The target is a phage integrase N-terminal SAM-like domain-containing protein from Bacillaceae.

Target sequence: MKRTRFLTKDEQQKLNSVDKKVHYVTDWTSAMEMFLKDCEIRGLRESTSFYYVKETRMIFRYWEEQELDISPDQLTSVHITDLILYMKNKKELSPSSINIRLRAFKTVLKWLYDNKKVPINAGDGVKRRNCSMRMR

Starting binder sequence: EELKDFLEGAIGLLRDPDLSPEDKADVLLDVIEAFFGEYGEPFSFSSPESYEQLSEIRRYFEENRGELSDSDISEFASTMISILEDFLKELEQ

Predicted complex (target, then binder):
């Protein structure tokens, strides 16, 4: 929509309805820009949205170090499991640090999925690292 | 550096009003586990008042076995943010 700042509710609903087919986001820059725009619309503090971007960029750095090129529309839970192992074994992050970084990334992934930007929520069902961290 | 990243991450998550109370409780637990397990004694020595507040939150979680009300979680999140911000400030001196 070339005039998104002028869209009415009806026009937004029509756009969402027409675009639900197969227009998944294929690059992380676009995905994160959409996420940030939504954060601004929701009235999130800039400091809060900045943390999500910062944590997600760290994930991109981990993939870059491994020479992996995983686009948002191709991301699966297996990639998340491999990421956890990388953080644990190669970066030697503590369980708590892994959980915090993963939580931030999962929040972004859930938003992308709920808003039809990616075909699956790769973070769904991936458990916390450490049995003592079970809440339920 | 890892500690600083951890503190900033936890603060960011706890400040998100759209993060579910269940997810916020997980973050609170991650912080508690870090301070009493991973960062332990140095923290208790440098910030005794904050250590006592964390100990109170920890006891509440243990007594309720993770069955916290949404309002309890919100109150603990606000307290935790303050504790973590003070800690972050100490690390940056």
């Amino acid at each position: 929509m070339k005039r998104t700042r002028f869209l009415t509710k009806d026009e937004q609903q029509k756009l969402n309805s027409v675009d639900k087919k197969v227009h998944y986001v294929t690059d992380w820059t676009s995905a994160m820009e959409m996420f940030l725009k939504d954060c601004e619309i929701r009235g999130l503090r800039e400091s809060t949205s900045f943390y999500y971007v910062k944590e997600t960029r760290m994930i991109f750095r981990y993939w870059e170090e491994q020479e992996l090129d995983i686009s948002p529309d191709q991301l699966t839970s297996v990639h998340i499991t491999d990421l956890i192992l990388y953080m644990k074994n190669k970066k030697e992050l503590s369980p708590s640090s892994i959980n915090i970084r993963l939580r931030a990334f999962k929040t972004v992934l859930k938003w992308l999925y709920d808003n039809k930007k990616v075909p699956i929520n790769a973070g769904d069902g991936v458990k916390r690292r450490n049995c003592s961290m079970r809440m339920r | 550096e890892e500690l600083k990243d951890f503190l900033e991450g936890a603060i960011g998550l706890l400040r998100d009003p759209d993060l579910s109370p269940e997810d916020k409780a997980d973050v609170l637990l991650d912080v508690i586990e870090a301070f009493f397990g991973e960062y332990g004694e140095p923290f208790s020595f440098s910030s005794p008042e904050s250590y006592e507040q964390l100990s109170e939150i920890r006891r509440y979680f243990e007594e309720n076995r993770g069955e916290l009300s949404d309002s309890d979680i919100s109150e603990f999140a606000s307290t935790m943010i303050s504790i973590l911000e003070d800690f972050l400030k100490e690390l940056e001196q």

Every structure and outcome below is computed, not measured, so experiments could well tell a different story.

## Variant 1: G12→V, L13→D, D23→E

The first variant combines three edits: G12→V and L13→D on the binder's helix 1, and D23→E on its helix 2. It is predicted to bind far worse than the starting design, which remains the baseline.

In the baseline, L13 packs against the target's Y52, I100, R103 and A104. G12 only grazes the target's T48 and Y51, while D23 packs against the target's R103 and forms a salt bridge with it. The variant has no reliable modelled placement, so there are no new contacts to compare. Swapping a greasy leucine for a charged aspartate may hurt, but with three edits made together, the blame cannot be assigned.

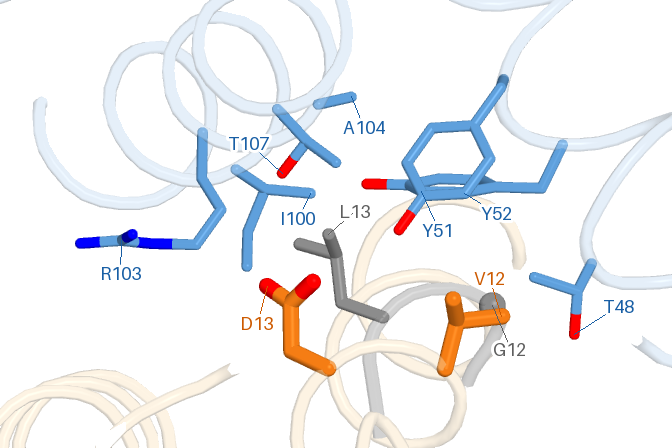
G12→V and L13→D near target residues T48, Y51, Y52, I100, R103, A104 and T107, with old side chains in gray, new ones in orange and the target in blue. Only one of the repeated predictions is pictured each time, with dashes for its possible hydrogen bonds; the text counts only contacts that most of the models share.

## Variant 2: F6→L, E33→N, D86→A

This variant changes F6→L on helix 1, E33→N on helix 2 and D86→A on helix 4. The modelled interface improves, and all three edits are carried into the new baseline.

F6 packs on the target's S96 and I100; L6 packs on S96 and S97 instead. At position 33, contact moves from the target's M133 to its C131. Position 86 has no steady contact with the target before or after. Elsewhere, the binder's D26 stops packing on the target's R103. The contacts shift more than they grow, so they do not clearly explain the gain, and nothing here separates the three edits.

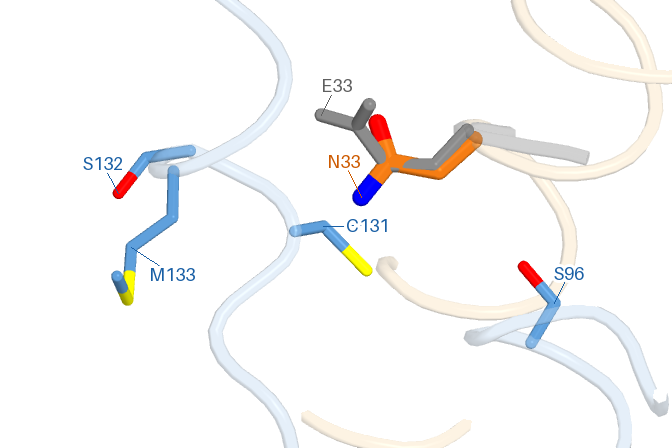
E33→N beside target residues S96, C131, S132 and M133.

## Variant 3: D30→K

Here the single edit is D30→K, in the middle of helix 2. Predicted binding is drastically reduced, and the baseline stands.

D30 does several jobs at once. Its backbone hydrogen-bonds to the target's S96, and its side chain hydrogen-bonds to N99, packs on N99 and I100, and forms a salt bridge with R128. With lysine, the model finds no dependable pose. A likely reason is charge: lysine is positive, so it would repel the arginine that aspartate attracts.

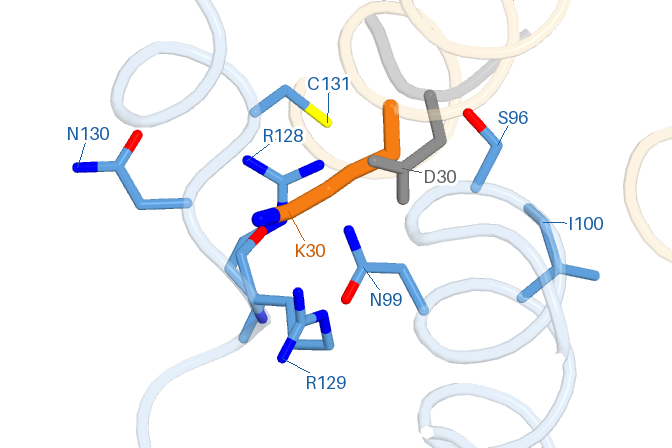
D30→K laid onto the earlier design's pose, near target residues S96, N99, I100, R128, R129, N130 and C131.

## Variant 4: E38→V

The edit is E38→V, further along helix 2. The variant is far inferior to the baseline by the score, and is not kept.

E38 hydrogen-bonds to the target's S94 and S96, reaches the backbone of S96 as well, and packs on both serines. No trustworthy arrangement emerges for V38. The probable problem is polarity: valine's side chain cannot hydrogen-bond, so it has nothing to offer these polar partners in glutamate's place.

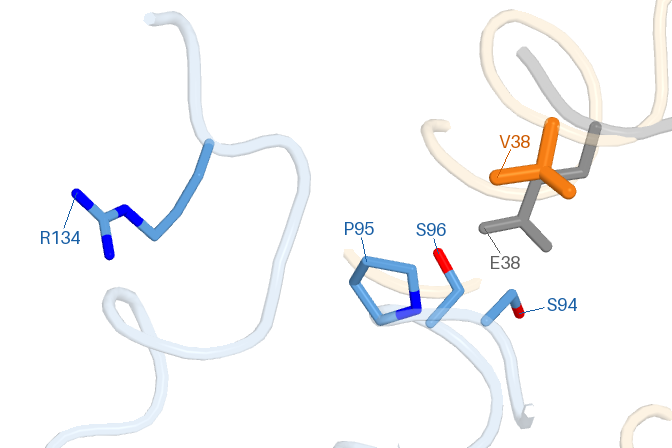
E38→V near target residues S94, P95, S96 and R134.

## Variant 5: A34→L

This edit, A34→L, enlarges a small side chain on helix 2. The variant underperforms badly in silico, and the baseline is unchanged.

A34's backbone hydrogen-bonds to the target's S96. L34 packs on S96 but no longer makes that bond. The effect extends to helix 1, where the binder's E2 loses its packing on the target's L93 and its hydrogen bonds to S94. One reading is that the bulkier leucine shifts the binder slightly, costing more contact than it adds.

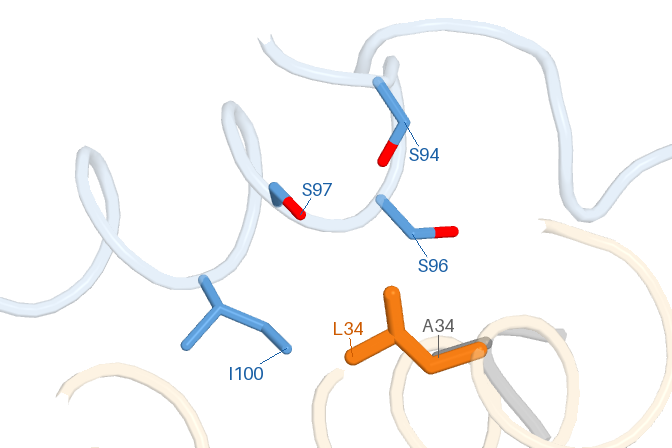
A34→L near target residues S94, S96, S97 and I100.

## Variant 6: E8→I

The edit is E8→I, on helix 1. It is predicted to bind worse than the baseline, which stays in place.

E8 forms a salt bridge with the target's K54. I8 has no steady contact with the target at all. The simplest inference is that a negative charge suits this lysine, whereas an uncharged, greasy isoleucine cannot pair with it.

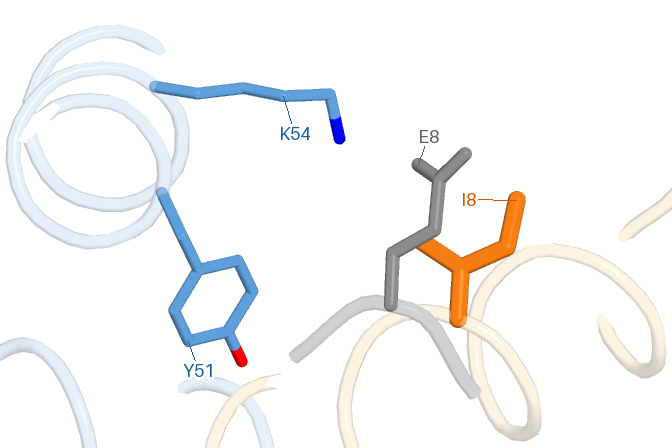
E8→I near target residues Y51 and K54.

## Variant 7: L6→Y

Position 6 on helix 1 changes again, this time L6→Y. The modelled interface deteriorates sharply, so L6 stays in the baseline.

L6 packs on the target's S96 and S97. With tyrosine, no placement can be trusted. Aromatic bulk alone is a weak explanation, because the starting design carried phenylalanine here and still had a usable pose. Tyrosine's added polar hydroxyl may be what fits poorly, though there are no new contacts to confirm it.

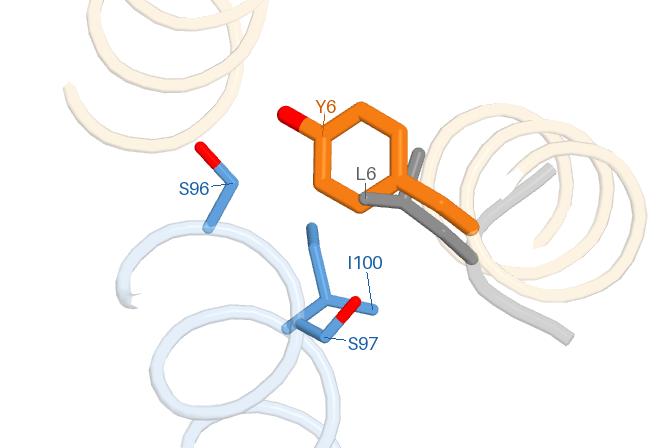
L6→Y near target residues S96, S97 and I100.

## Variant 8: E2→T

The edit is E2→T, near the start of helix 1. Predicted binding is reduced, and the baseline keeps E2.

E2 packs on the target's L93 and S97, and its side chain hydrogen-bonds to S94, S97 and the backbone of S94. T2 keeps only a slight touch on S97. The binder's D5 also loses its salt bridge with the target's K54. Threonine is shorter than glutamate, so it probably cannot reach the same partners.

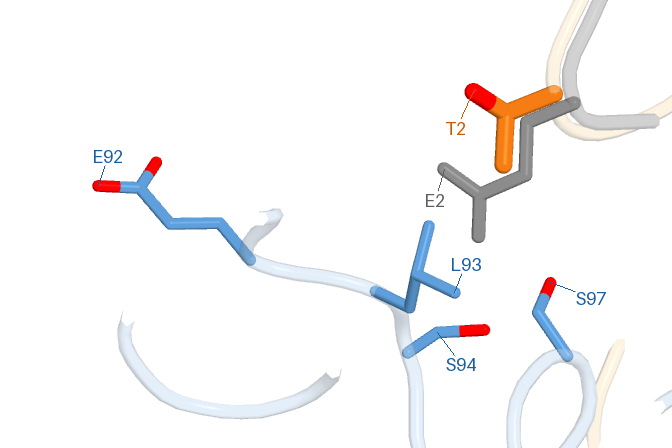
E2→T near target residues E92, L93, S94 and S97.

## Variant 9: V27→T

This variant makes one edit, V27→T, on the face of helix 2. It outperforms the baseline by a wide margin in silico and becomes the new baseline.

V27 packs on the target's I100, while T27 hydrogen-bonds to R103. Around it, the binder's L6 gains packing on I100 and D30 gains a salt bridge with R103, while D23 and D26 lose theirs to that same arginine. Threonine is close to valine in size but carries a hydroxyl, so a plausible reason is that it adds a polar partner for R103 without adding bulk.

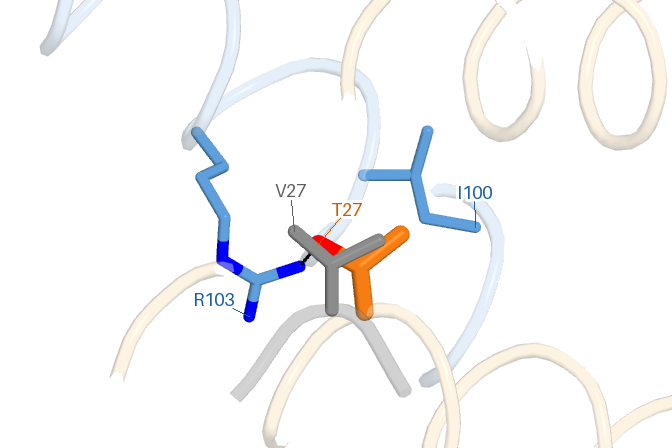
V27→T near target residues I100 and R103.

## Variant 10: D30→N

Position 30 on helix 2 is edited once more, now D30→N. The variant is predicted to bind far worse, and D30 remains.

In the current baseline, D30 hydrogen-bonds to the target's N99, packs on S96, N99 and I100, and forms a salt bridge with R103. Its backbone also bonds to S96. N30 yields no convincing pose. Asparagine is nearly the same size as aspartate but uncharged, which suggests that the negative charge itself matters here.

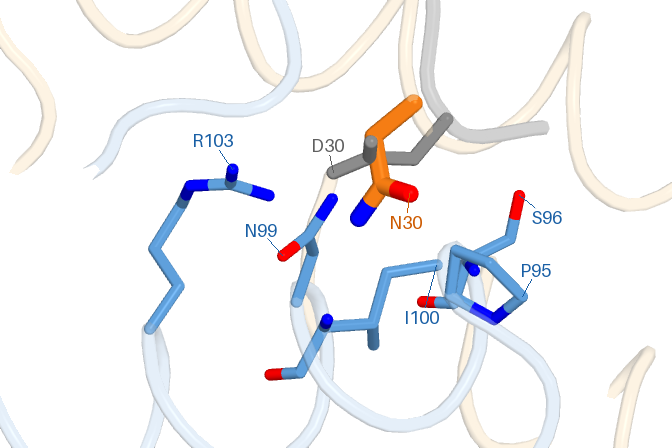
D30→N laid onto the earlier design's pose, near target residues P95, S96, N99, I100 and R103.

## Variant 11: L6→V, G66→S, E67→I

Three edits come together: L6→V on helix 1, and G66→S and E67→I in a loop. The variant is inferior to the baseline by the score, and none of the edits is kept.

L6 packs on the target's S96, S97 and I100; V6 packs on S97, I100 and R101. Neither loop position has steady contact with the target before or after. The binder's E2 gives up its hydrogen bonds to the target's S94 and S97 and forms salt bridges with K91 and R101 instead. Valine's smaller side chain may fill the site less well, but the edits are not separated.

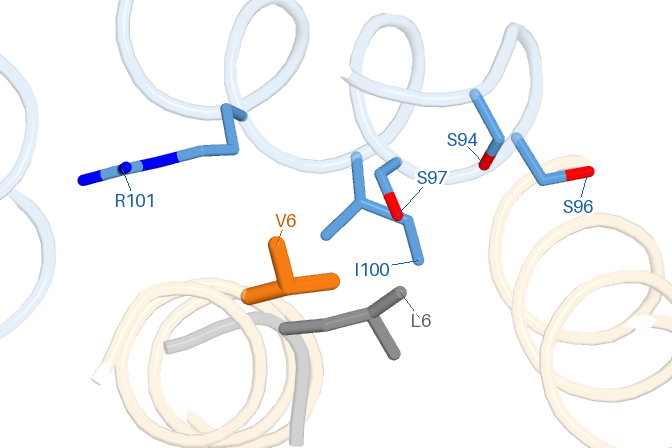
L6→V near target residues S94, S96, S97, I100 and R101.

## Variant 12: E22→W

The edit is E22→W, early in helix 2. Predicted binding is essentially unchanged, and the baseline stays as it was.

Neither E22 nor W22 has steady contact with the target. The one recorded shift is elsewhere, where the binder's N33 gains a hydrogen bond to the target's S132. A large aromatic side chain probably contributes little when it has no surface to rest on.

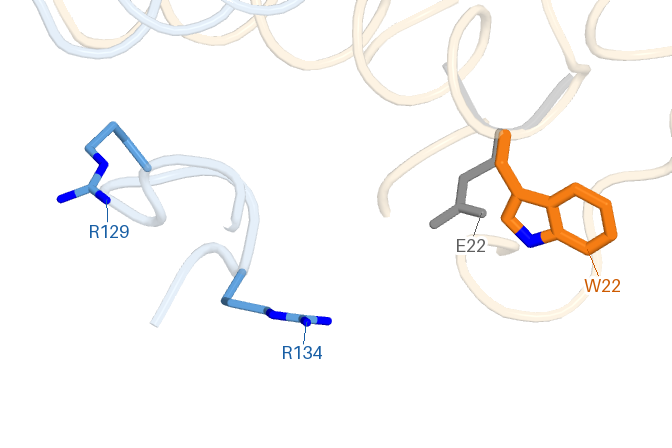
E22→W near target residues R129 and R134.

## Variant 13: D16→E

This edit, D16→E, falls in the loop after helix 1 and keeps the negative charge. Even so, the modelled interface deteriorates severely, and D16 is retained.

D16 forms a salt bridge with the target's R42, hydrogen-bonds to Y52, and packs on L44 and Y52. The glutamate version has no pose worth reading. Since the charge is the same, the likely culprit is length: glutamate is longer by one carbon, which may not suit this spot.

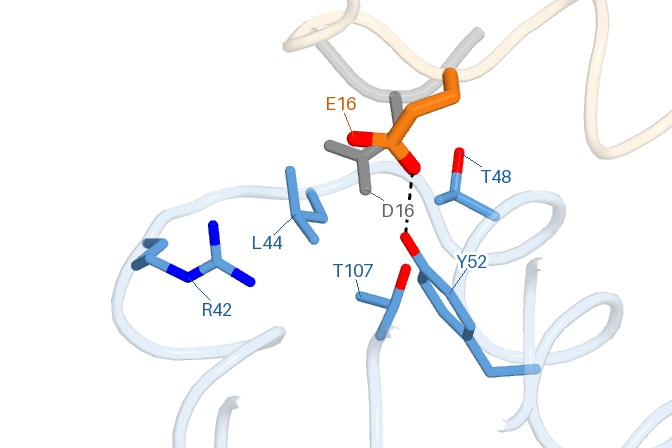
D16→E near target residues R42, L44, T48, Y52 and T107.

## Variant 14: L13→I, N33→Y, I73→V

This variant carries L13→I on helix 1, N33→Y on helix 2 and I73→V on helix 4. It underperforms the baseline in silico, so all three edits are dropped.

L13 packs on the target's Y52, I100, R103 and A104; I13 packs on Y51, I100 and R103. N33 just brushes S96, while Y33 packs on C131 and M133. Position 73 has no steady contact either way. The binder's L19 gains packing on T107, and E8 loses its packing on Y51. With gains and losses mixed across three edits, the contacts do not settle the cause.

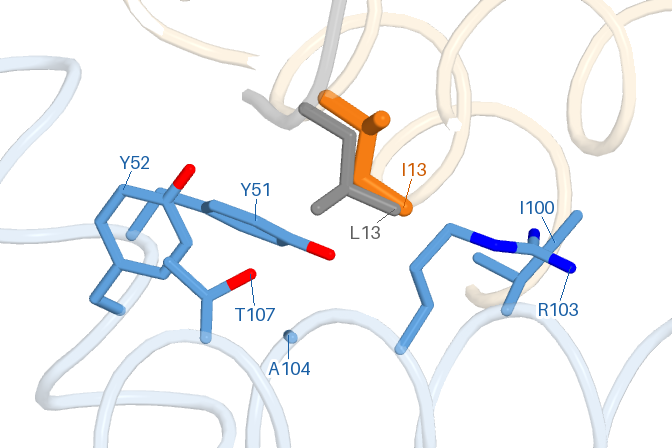
L13→I near target residues Y51, Y52, I100, R103, A104 and T107.

## Variant 15: L19→P

The edit is L19→P, in the loop leading to helix 2. Predicted binding is greatly reduced, and L19 stays.

L19 makes only light contact with the target's Y52 and T107, and the model cannot place the P19 version with confidence. So large a drop from so slight a contact hints at a problem with the binder's own shape: proline's ring restricts the backbone, which may disturb the loop.

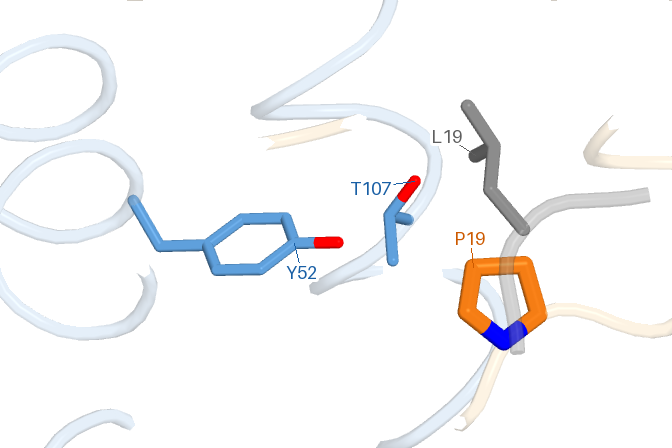
L19→P near target residues Y52 and T107.

## Variant 16: G12→W

Position 12 on helix 1 is now edited alone, G12→W. The variant scores about level with the baseline, which is left unchanged.

G12 has only slight contact with the target's T48 and Y51, whereas W12 packs on S47, T48 and Y51. The binder's L13 also gains packing on Y51, and T27 on I100. Against that, D5 and E8 both lose their salt bridges with the target's K54, and E8 its packing on Y51. The new packing is perhaps cancelled by the lost charge pairs.

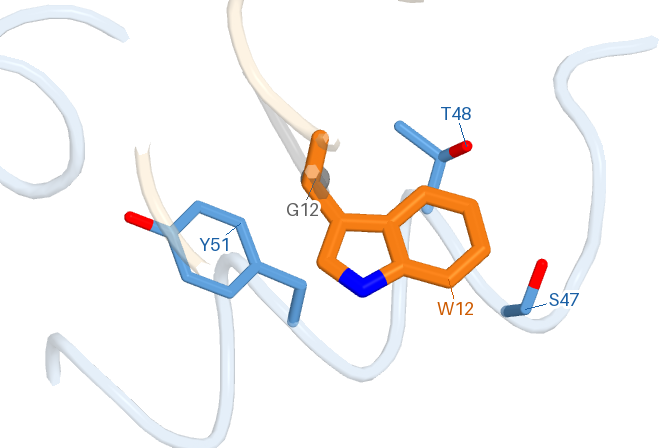
G12→W near target residues S47, T48 and Y51.

## Variant 17: L19→V

Position 19 in the loop changes again, as L19→V. This variant is predicted to bind worse than the baseline, which keeps L19.

L19 lightly touches the target's Y52 and T107; V19 touches only Y52. The binder's L13 also loses its packing on I100. Valine is smaller than leucine, so it may simply reach less of the surface.

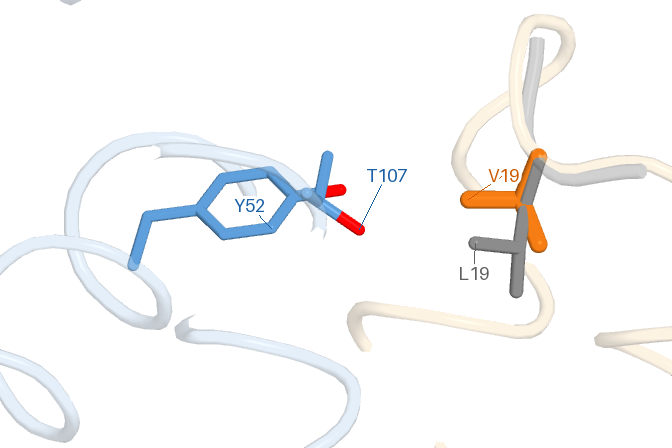
L19→V near target residues Y52 and T107.

## Variant 18: G12→A

The edit is G12→A, the smallest step up in size at this helix 1 position. The modelled interface improves, and A12 enters the baseline.

Where G12 scarcely meets the target, A12 packs on T48 and Y51, and its backbone hydrogen-bonds to T48. The binder's D5 gains a hydrogen bond to Y51 but also sits near the like-charged E55, and R15 packs on R45. Some packing is lost: L6 on S97, E8 on Y51 and L13 on A104. Alanine's small methyl group probably adds contact without crowding its neighbors.

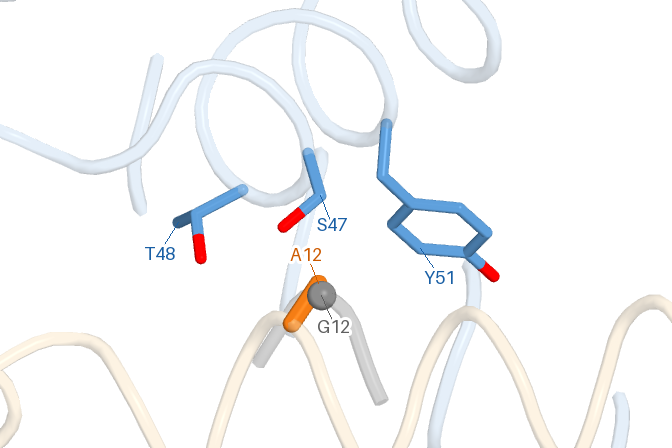
G12→A near target residues S47, T48 and Y51.

## The best design

The last baseline is the best design overall. It differs from the start by F6→L, G12→A, V27→T, E33→N and D86→A, and is predicted to bind far better.

Final binder sequence: EELKDLLEGAIALLRDPDLSPEDKADTLLDVINAFFGEYGEPFSFSSPESYEQLSEIRRYFEENRGELSDSDISEFASTMISILEAFLKELEQ

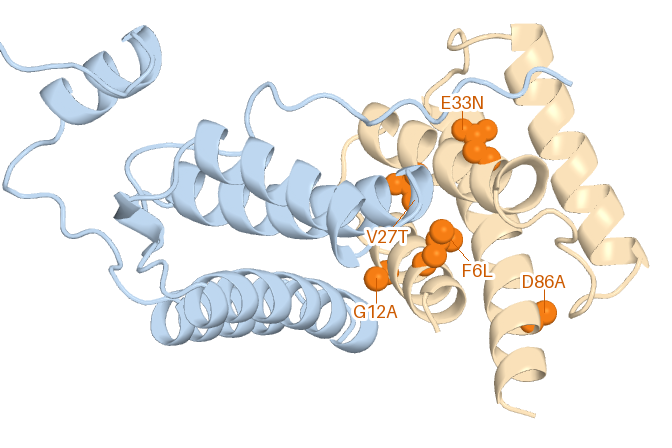
The whole final complex, with the target in pale blue, the binder in pale orange and the side chains that differ from the start as orange spheres.

## What this target wants from a binder

The predictions favor a binder that presents two helices, and the loop between them, to a surface rich in arginine, lysine and serine, with a few greasy patches.

Acidic side chains carry much of the interface. Position 30 needs aspartate, set among the target's S96, N99, R103 and R128; both lysine and uncharged asparagine fare far worse. Position 16 also favors aspartate, near R42 and Y52, and even glutamate is too much of a change. Glutamate suits position 8, facing K54, and positions 2 and 38, where it hydrogen-bonds to the serines around S94 to S97. The edits that replaced these glutamates with uncharged residues all lowered the predicted binding.

Greasy side chains belong in between. Leucine looks best at position 6, against S96 and I100, although its arrival and the valine test both came with other edits; tyrosine, tested alone, does badly. Leucine also seems right at position 13, but both replacements there were tested in company. At position 19, leucine is favored over valine and, by a wider margin, over proline.

Size and polarity need care elsewhere. Position 12 favors alanine, while tryptophan brings no net gain. Position 34 should stay small. Position 27 favors threonine, which can hydrogen-bond to R103. Asparagine at position 33 arrived in a better design, but its own share is unknown.

What to avoid, then, is positive or neutral side chains facing the target's arginines, bulk at tight positions, proline in the connecting loop, and large additions such as tryptophan at position 22, where there is no steady contact to build on.